Student: The target is a ribonucleases P/MRP subunit Pop8-like domain-containing protein from Agaricomycetes: MQHPFRSDYHYILLSVSPPNVDALALRKKLQDALTQSFGLTSSSIFIDILWIADKGEQFVIRVNKEDGAKLLAAIVAWSDPPRFSLVKESPFLPSLLQEGA

The starting nanobody, numbered sequentially rather than by an antibody scheme, is: QVQLVESGGGLVQTGGSLRLSCAASGRTSSISHVGWFRQAPGKEREFVSSIRWSDGSAFYANSVKGRFTISRDNAKNTVYLQMNSLKAEDTAVYYCAALTLPSGGHATGDIFDYWGQGTQVTVSS

Computed backbone of the complex, before any changes:
């Protein structure tokens, strides 16, 4: 049986500097960025960390489809360390996880 | 094709310990990561722990860090989850899962391709 369709999600590969392997810390900082840009109403935005590179320089998140643009805007506006940058985004998770991508 | 069979579930008192096993068969040379997930009644399946097949590097959800230890036995294509200091909230069906790509990093969420049938863990006070 094939894996269920996941049309409600958006997957994002981010880089972070300085690197961090602590999923809770990464999620907290992304939420801090959202709060700075959009206020406390953004506290309901779901962020799930799915994969972290060995050195912590990149990681993959899952968000609701409608929240992707807000998160990316918040990252661009966020001026404090750690600094996040968009590497790749996709509605299809395997395209983010290919070797050498 | 990778097949996974979990075992070792059961009933245990709060504060107790239990060891789960996940035996992999089939094209096991393609496995890059093995993970454990759990699902309590009425809740979504949640990530517990993962291990990289090549070197045994482990990653843990914050809720189990310090209490659970994931390990592997290369000779037997088996992954273990040692669960110590068990709490009522650890009650769930535990699932083993395998991923074939990517070969690096730590799998921390629902990215796995192959799933076992699950084993029940019940923690009573």
């Amino acid at each position: 049986m094939q894996h269920p369709f996941r049309s409600d999600y958006h997957y994002i590969l981010l880089s972070v500097s300085p690197p961090n392997v602590d999923a809770l810390a990464l999620r907290k900082k992304l939420q801090d960025a959202l709060t700075q840009s959009f206020g406390l109403t953004s506290s309901s935005i779901f962020i799930d960390i799915l994969w972290i590179a060995d050195k912590g320089e990149q990681f993959v998140i899952r968000v609701n489809k409608e929240d992707g643009a807000k998160l990316l805007a918040a990252i661009v506006a966020w001026s404090d360390p750690p600094r996040f940058s968009l590497v790749k985004e996709s509605p299809f998770l395997p395209s983010l996880l290919q070797e050498g991508a | 094709q990778v097949q996974l069979v979990e075992s070792g579930g059961g009933l245990v008192q709060t504060g107790g310990s239990l060891r789960l096993s996940c035996a992999a068969s089939g094209r096991t040379s393609s496995i890059s990561h093995v993970g454990w997930f759990r699902q309590a009644p009425g809740k979504e399946r949640e990530f517990v722990s993962s291990i990289r097949w090549s070197d045994g590097s482990a990653f843990y959800a914050n809720s189990v860090k310090g209490r659970f230890t994931i390990s592997r036995d290369n000779a037997k294509n088996t992954v273990y989850l040692q669960m110590n200091s068990l709490k009522a909230e650890d009650t769930a069906v535990y699932y083993c899962a395998a991923l074939t790509l990517p070969s690096g990093g730590h799998a921390t969420g629902d990215i796995f391709d192959y799933w076992g049938q699950g084993t029940q863990v019940t923690v009573s006070s």

Where do they meet?

Tutor: Mainly where the nanobody's CDR3 runs along the target's I49–I52 strand, near target D54, L93, L97 and E99. All structures and outcomes here are computed from models of the interface, not measured.

Student: What does the replacement G104D do?

Tutor: G104 in CDR3 makes a backbone hydrogen bond with target W51. The design is predicted to bind more weakly, with no reliable placement. The contacts don't say why.

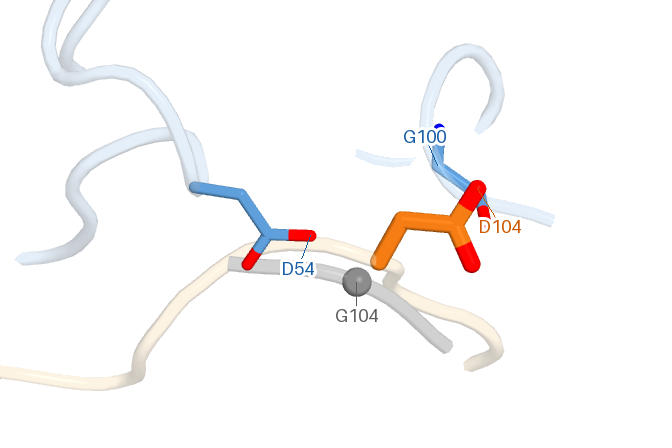
G104D near target D54 and G100, with the old side chain gray, the new one orange and target residues blue. Only one of the repeated predictions is pictured each time, with dashes for its possible hydrogen bonds; only those that persist from model to model count as bonds in the text.

Student: And D110S, also in CDR3?

Tutor: D110 only grazes target L50, R62 and L93. Serine is predicted to diminish binding, leaving the pose uncertain. Perhaps the lost charge complemented R62.

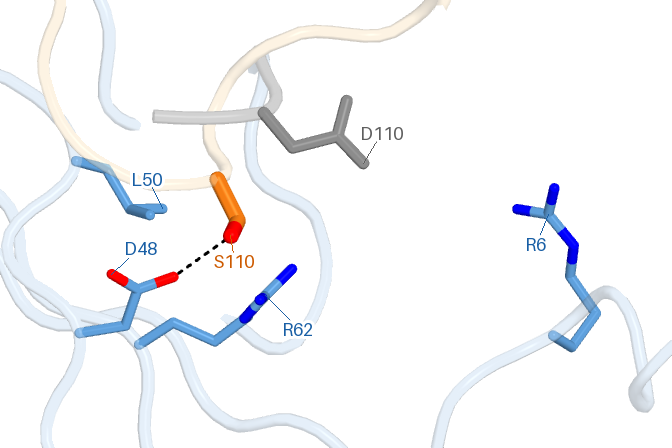
D110S beside target R6, D48, L50 and R62.

Student: What about G104D together with T108V?

Tutor: G104 bonds to target W51. T108 touches target I52, hydrogen-bonds to the backbone of I49, L50 and W51, and pairs backbones with L50. This design is predicted to bind far more tightly and becomes the current lead.

D104 keeps the W51 bond, and V108 keeps the backbone pairing while nestling against I49 through I52. Elsewhere, binder E44 gains a salt bridge with target R27, F59 reaches target V21 and N62 bonds to target D22, while G105 lets go of target D54 and I111 of W51. Valine plausibly suits this hydrophobic strand, but without a T108V-only design, the credit belongs to the pair.

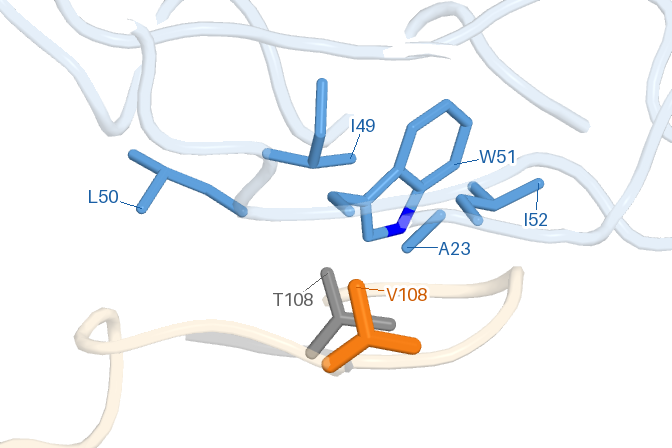
T108V beside target A23, I49, L50, W51 and I52.

Student: How does S103A fare on that background?

Tutor: In the current lead, S103 hydrogen-bonds to target W51 and leans on L97. Alanine is predicted to boost binding, so it is carried forward. It keeps only the L97 contact, suggesting that a small nonpolar group suits this spot better than a hydroxyl.

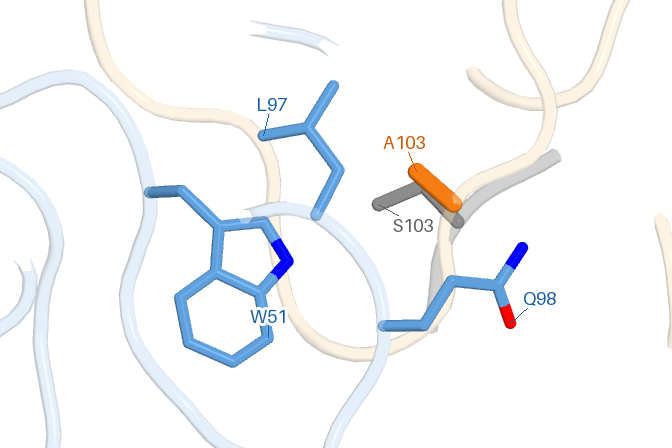
S103A beside target W51, L97 and Q98.

Student: And A58T, in CDR2?

Tutor: A58 has no lasting contact with the target. Predicted binding is about the same, so alanine stays. Threonine makes no steady contact either, which probably explains it, although binder I111 loses touch with target L50.

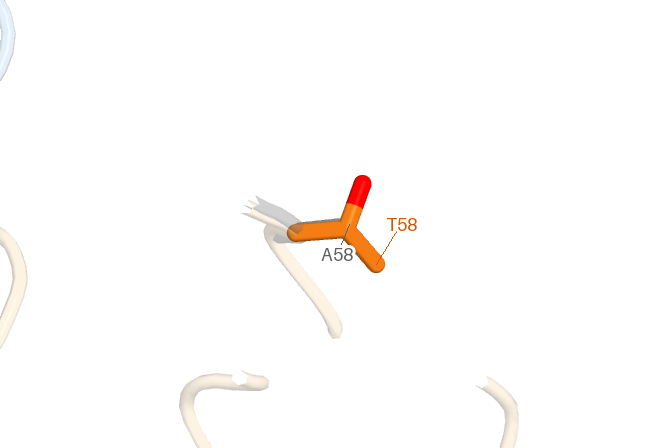
A58T, with no target residue close enough to draw.

Student: What happens with L101Y plus V108Y?

Tutor: L101 rests on target P94, while V108 sits against target I49, L50 and I52 and pairs with the L50 backbone. The combination is predicted to bind much more weakly and has no dependable pose. A bulky ring could crowd the strand, but neither replacement can be blamed alone.

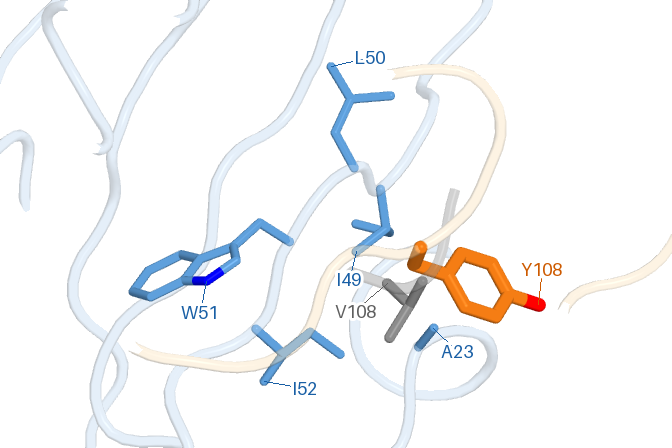
V108Y beside target A23, I49, L50, W51 and I52.

Student: And L101V by itself?

Tutor: It shortens the side chain touching target P94. Predicted binding is essentially unchanged, and the current lead keeps leucine. Valine still reaches P94, so either aliphatic residue seems to serve.

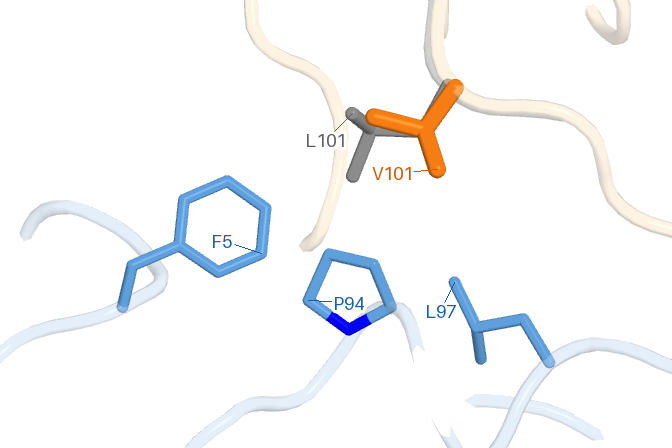
L101V beside target F5, P94 and L97.

Student: What about A103G?

Tutor: That removes the methyl lying against target L97, and is predicted to diminish binding sharply. Glycine merely brushes target W51, though binder H33, A107 and I111 gain contact with that tryptophan. Losing the L97 contact and loosening the loop probably outweigh those gains.

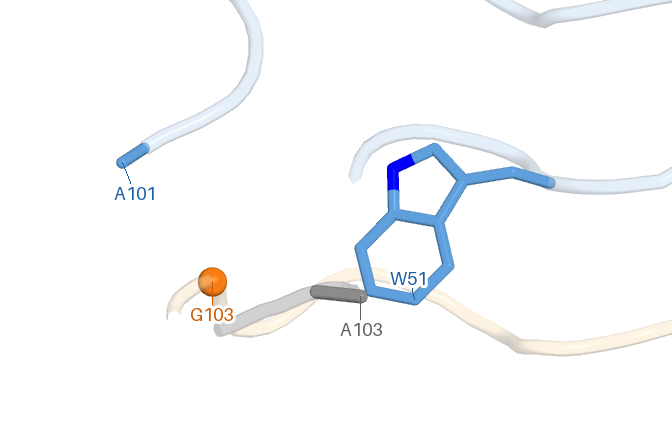
A103G near target W51 and A101, with the old binder laid onto the new pose.

Student: What does F59E do?

Tutor: The F59 ring, in CDR2, lies on target V21. With glutamate, the design is predicted to bind far more weakly, and its position is unclear. A charge is probably a poor partner for that hydrophobic surface.

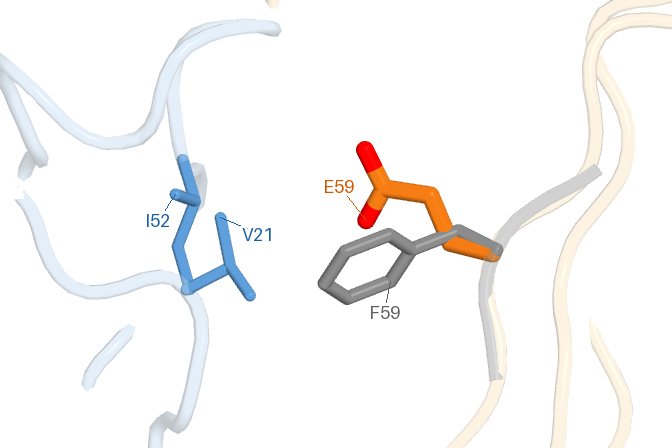
F59E near target V21 and I52, with the variant laid onto the earlier design's pose.

Student: And G109L?

Tutor: G109 in CDR3 pairs its backbone with target L50. Leucine is predicted to diminish binding greatly, and no trustworthy arrangement emerges. The pairing may leave little room for a side chain, or need backbone angles that favor glycine.

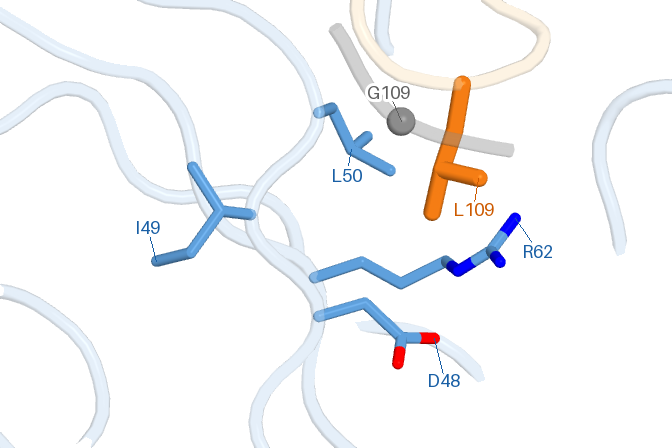
G109L beside target D48, I49, L50 and R62.

Student: How about H106R?

Tutor: H106 pairs backbones with target I52 and hydrogen-bonds to target D54. The design is predicted to bind much more weakly, without a settled pose. Although arginine could complement aspartate, it may be too long and flexible for this spot.

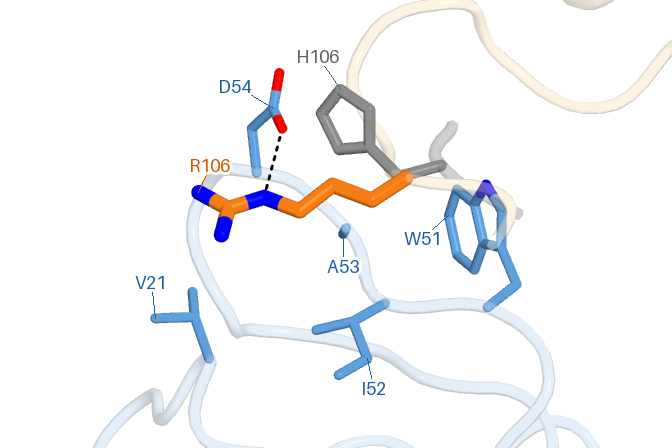
H106R beside target V21, W51, I52, A53 and D54.

Student: What about G105S with G109Q?

Tutor: G105 skims target W51 through D54, and G109 pairs with target L50. Together the replacements are predicted to diminish binding steeply, leaving the placement in doubt. Position 109 may again resist a side chain, but G105S could also contribute.

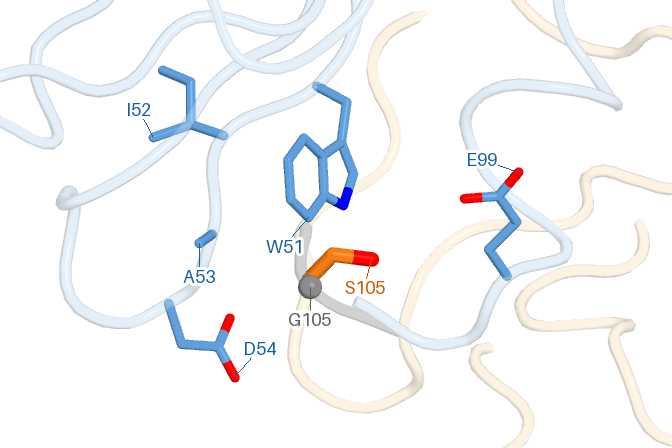
G105S beside target W51, I52, A53, D54 and E99.

Student: And A103Y?

Tutor: A103 touches target L97. With tyrosine, the design is predicted to bind far more weakly. The ring still meets L97, but binder L101 loses target P94, so the bulk may displace the loop.

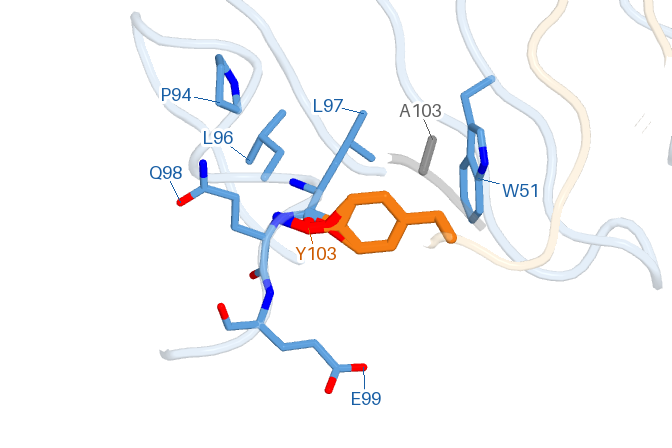
A103Y beside target W51, P94, L96, L97, Q98 and E99.

Student: What does H106T do?

Tutor: It replaces the histidine bonded to target D54 and the I52 backbone. Threonine is predicted to diminish binding greatly and gives no convincing pose. Taken with arginine, this suggests that histidine's particular shape and reach matter.

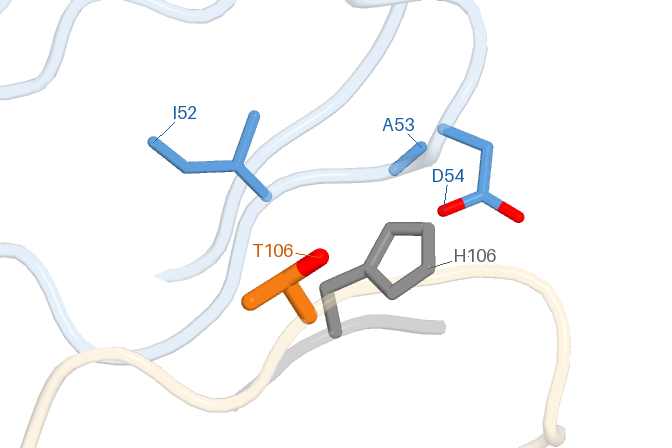
H106T beside target I52, A53 and D54.

Student: And F59V?

Tutor: That trades the ring on target V21 for a small branched group. The design is predicted to bind much more weakly, with its placement unresolved. Hydrophobicity alone seems insufficient, since valine, like glutamate, lacks the broad aromatic face.

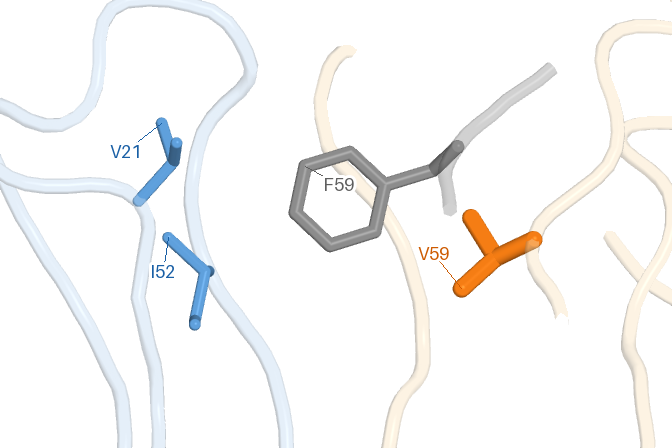
F59V near target V21 and I52, with the variant laid onto the earlier design's pose.

Student: How does V108P fare?

Tutor: V108 contacts target I49, L50 and I52 and shares a backbone hydrogen bond with L50. Proline is predicted to diminish binding severely, and the pose is unreliable. Its rigid ring and missing amide hydrogen probably disrupt the strand pairing.

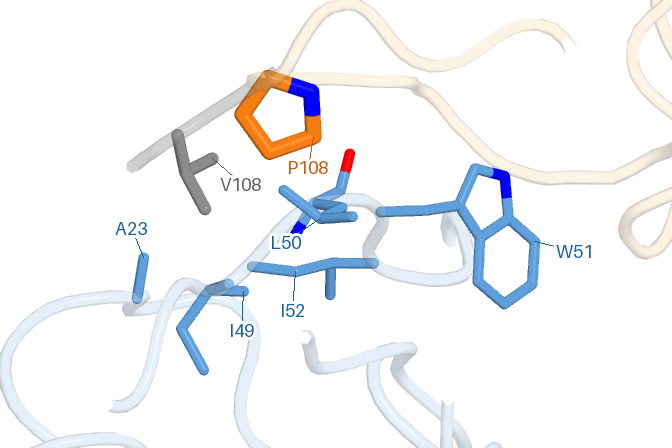
V108P beside target A23, I49, L50, W51 and I52.

Student: What about F59Y?

Tutor: It adds a hydroxyl to the ring resting on target V21. This design is predicted to bind more tightly and becomes the current lead. Y59 touches target V21 and I52 and hydrogen-bonds to the backbone of V21 and A23. It apparently preserves the aromatic contact while adding a polar anchor.

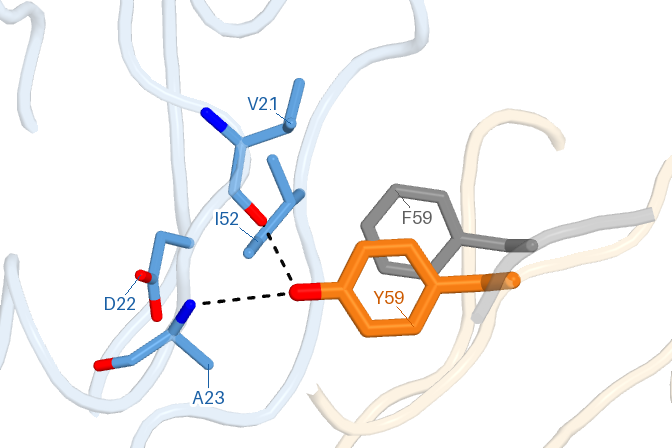
F59Y beside target V21, D22, A23 and I52.

Student: And G109P?

Tutor: G109 supplies a backbone bond to target L50. With proline, the design is predicted to bind far more weakly and lacks a credible pose. Proline cannot donate a backbone hydrogen bond, though the leucine result suggests a broader need for glycine's size or flexibility.

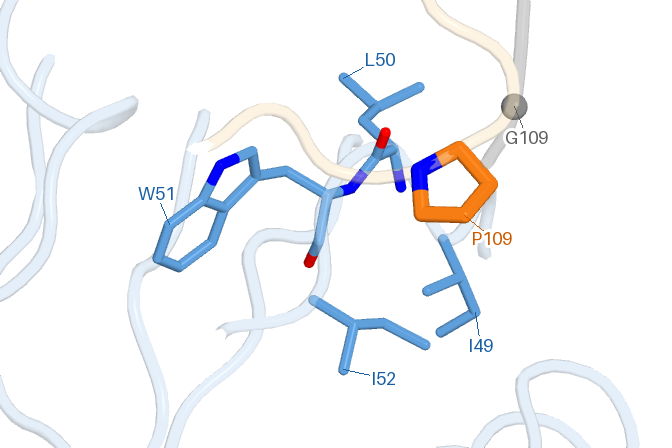
G109P near target I49, L50, W51 and I52, with the variant laid onto the earlier design's pose.

Student: Which design is best overall?

Tutor: The one carrying F59Y, S103A, G104D and T108V. It has a confidently modelled interface and is predicted to bind far more tightly than the start: QVQLVESGGGLVQTGGSLRLSCAASGRTSSISHVGWFRQAPGKEREFVSSIRWSDGSAYYANSVKGRFTISRDNAKNTVYLQMNSLKAEDTAVYYCAALTLPADGHAVGDIFDYWGQGTQVTVSS

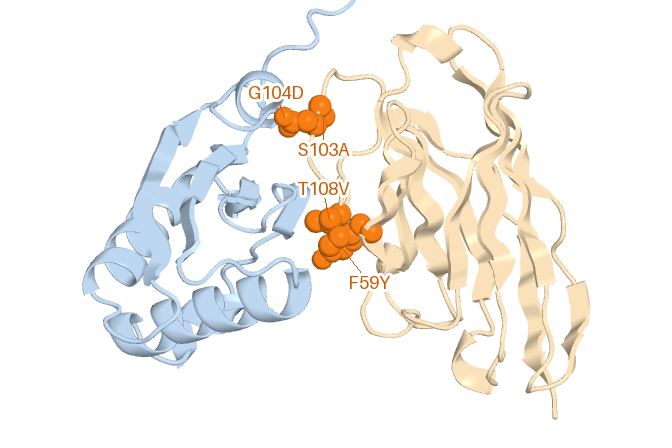
The final complex, with the target pale blue, the binder pale orange and side chains that differ from the start as orange spheres.

Student: So what does this target want from a binder?

Tutor: The predictions favor a CDR3 that pairs backbones with target L50 and I52, using histidine at binder position 106, valine at 108 and glycine at 109. They favor alanine at 103 against target L97, leucine or valine at 101 against target P94, and tyrosine at 59 to cover target V21 and bond to the nearby backbone.

Binder D104 reaches target W51 and L97 through E99, but it sits near E99's like charge and helps only as part of the pair with T108V. Around this core, binder R52 forms a salt bridge with target D54, N62 bonds to target D22, and I111 covers target L50 and L93.

The predictions argue against proline at 108, replacing G109, H106 or D110 with the residues tried, glycine or a bulky ring at 103, and losing the aromatic ring at 59.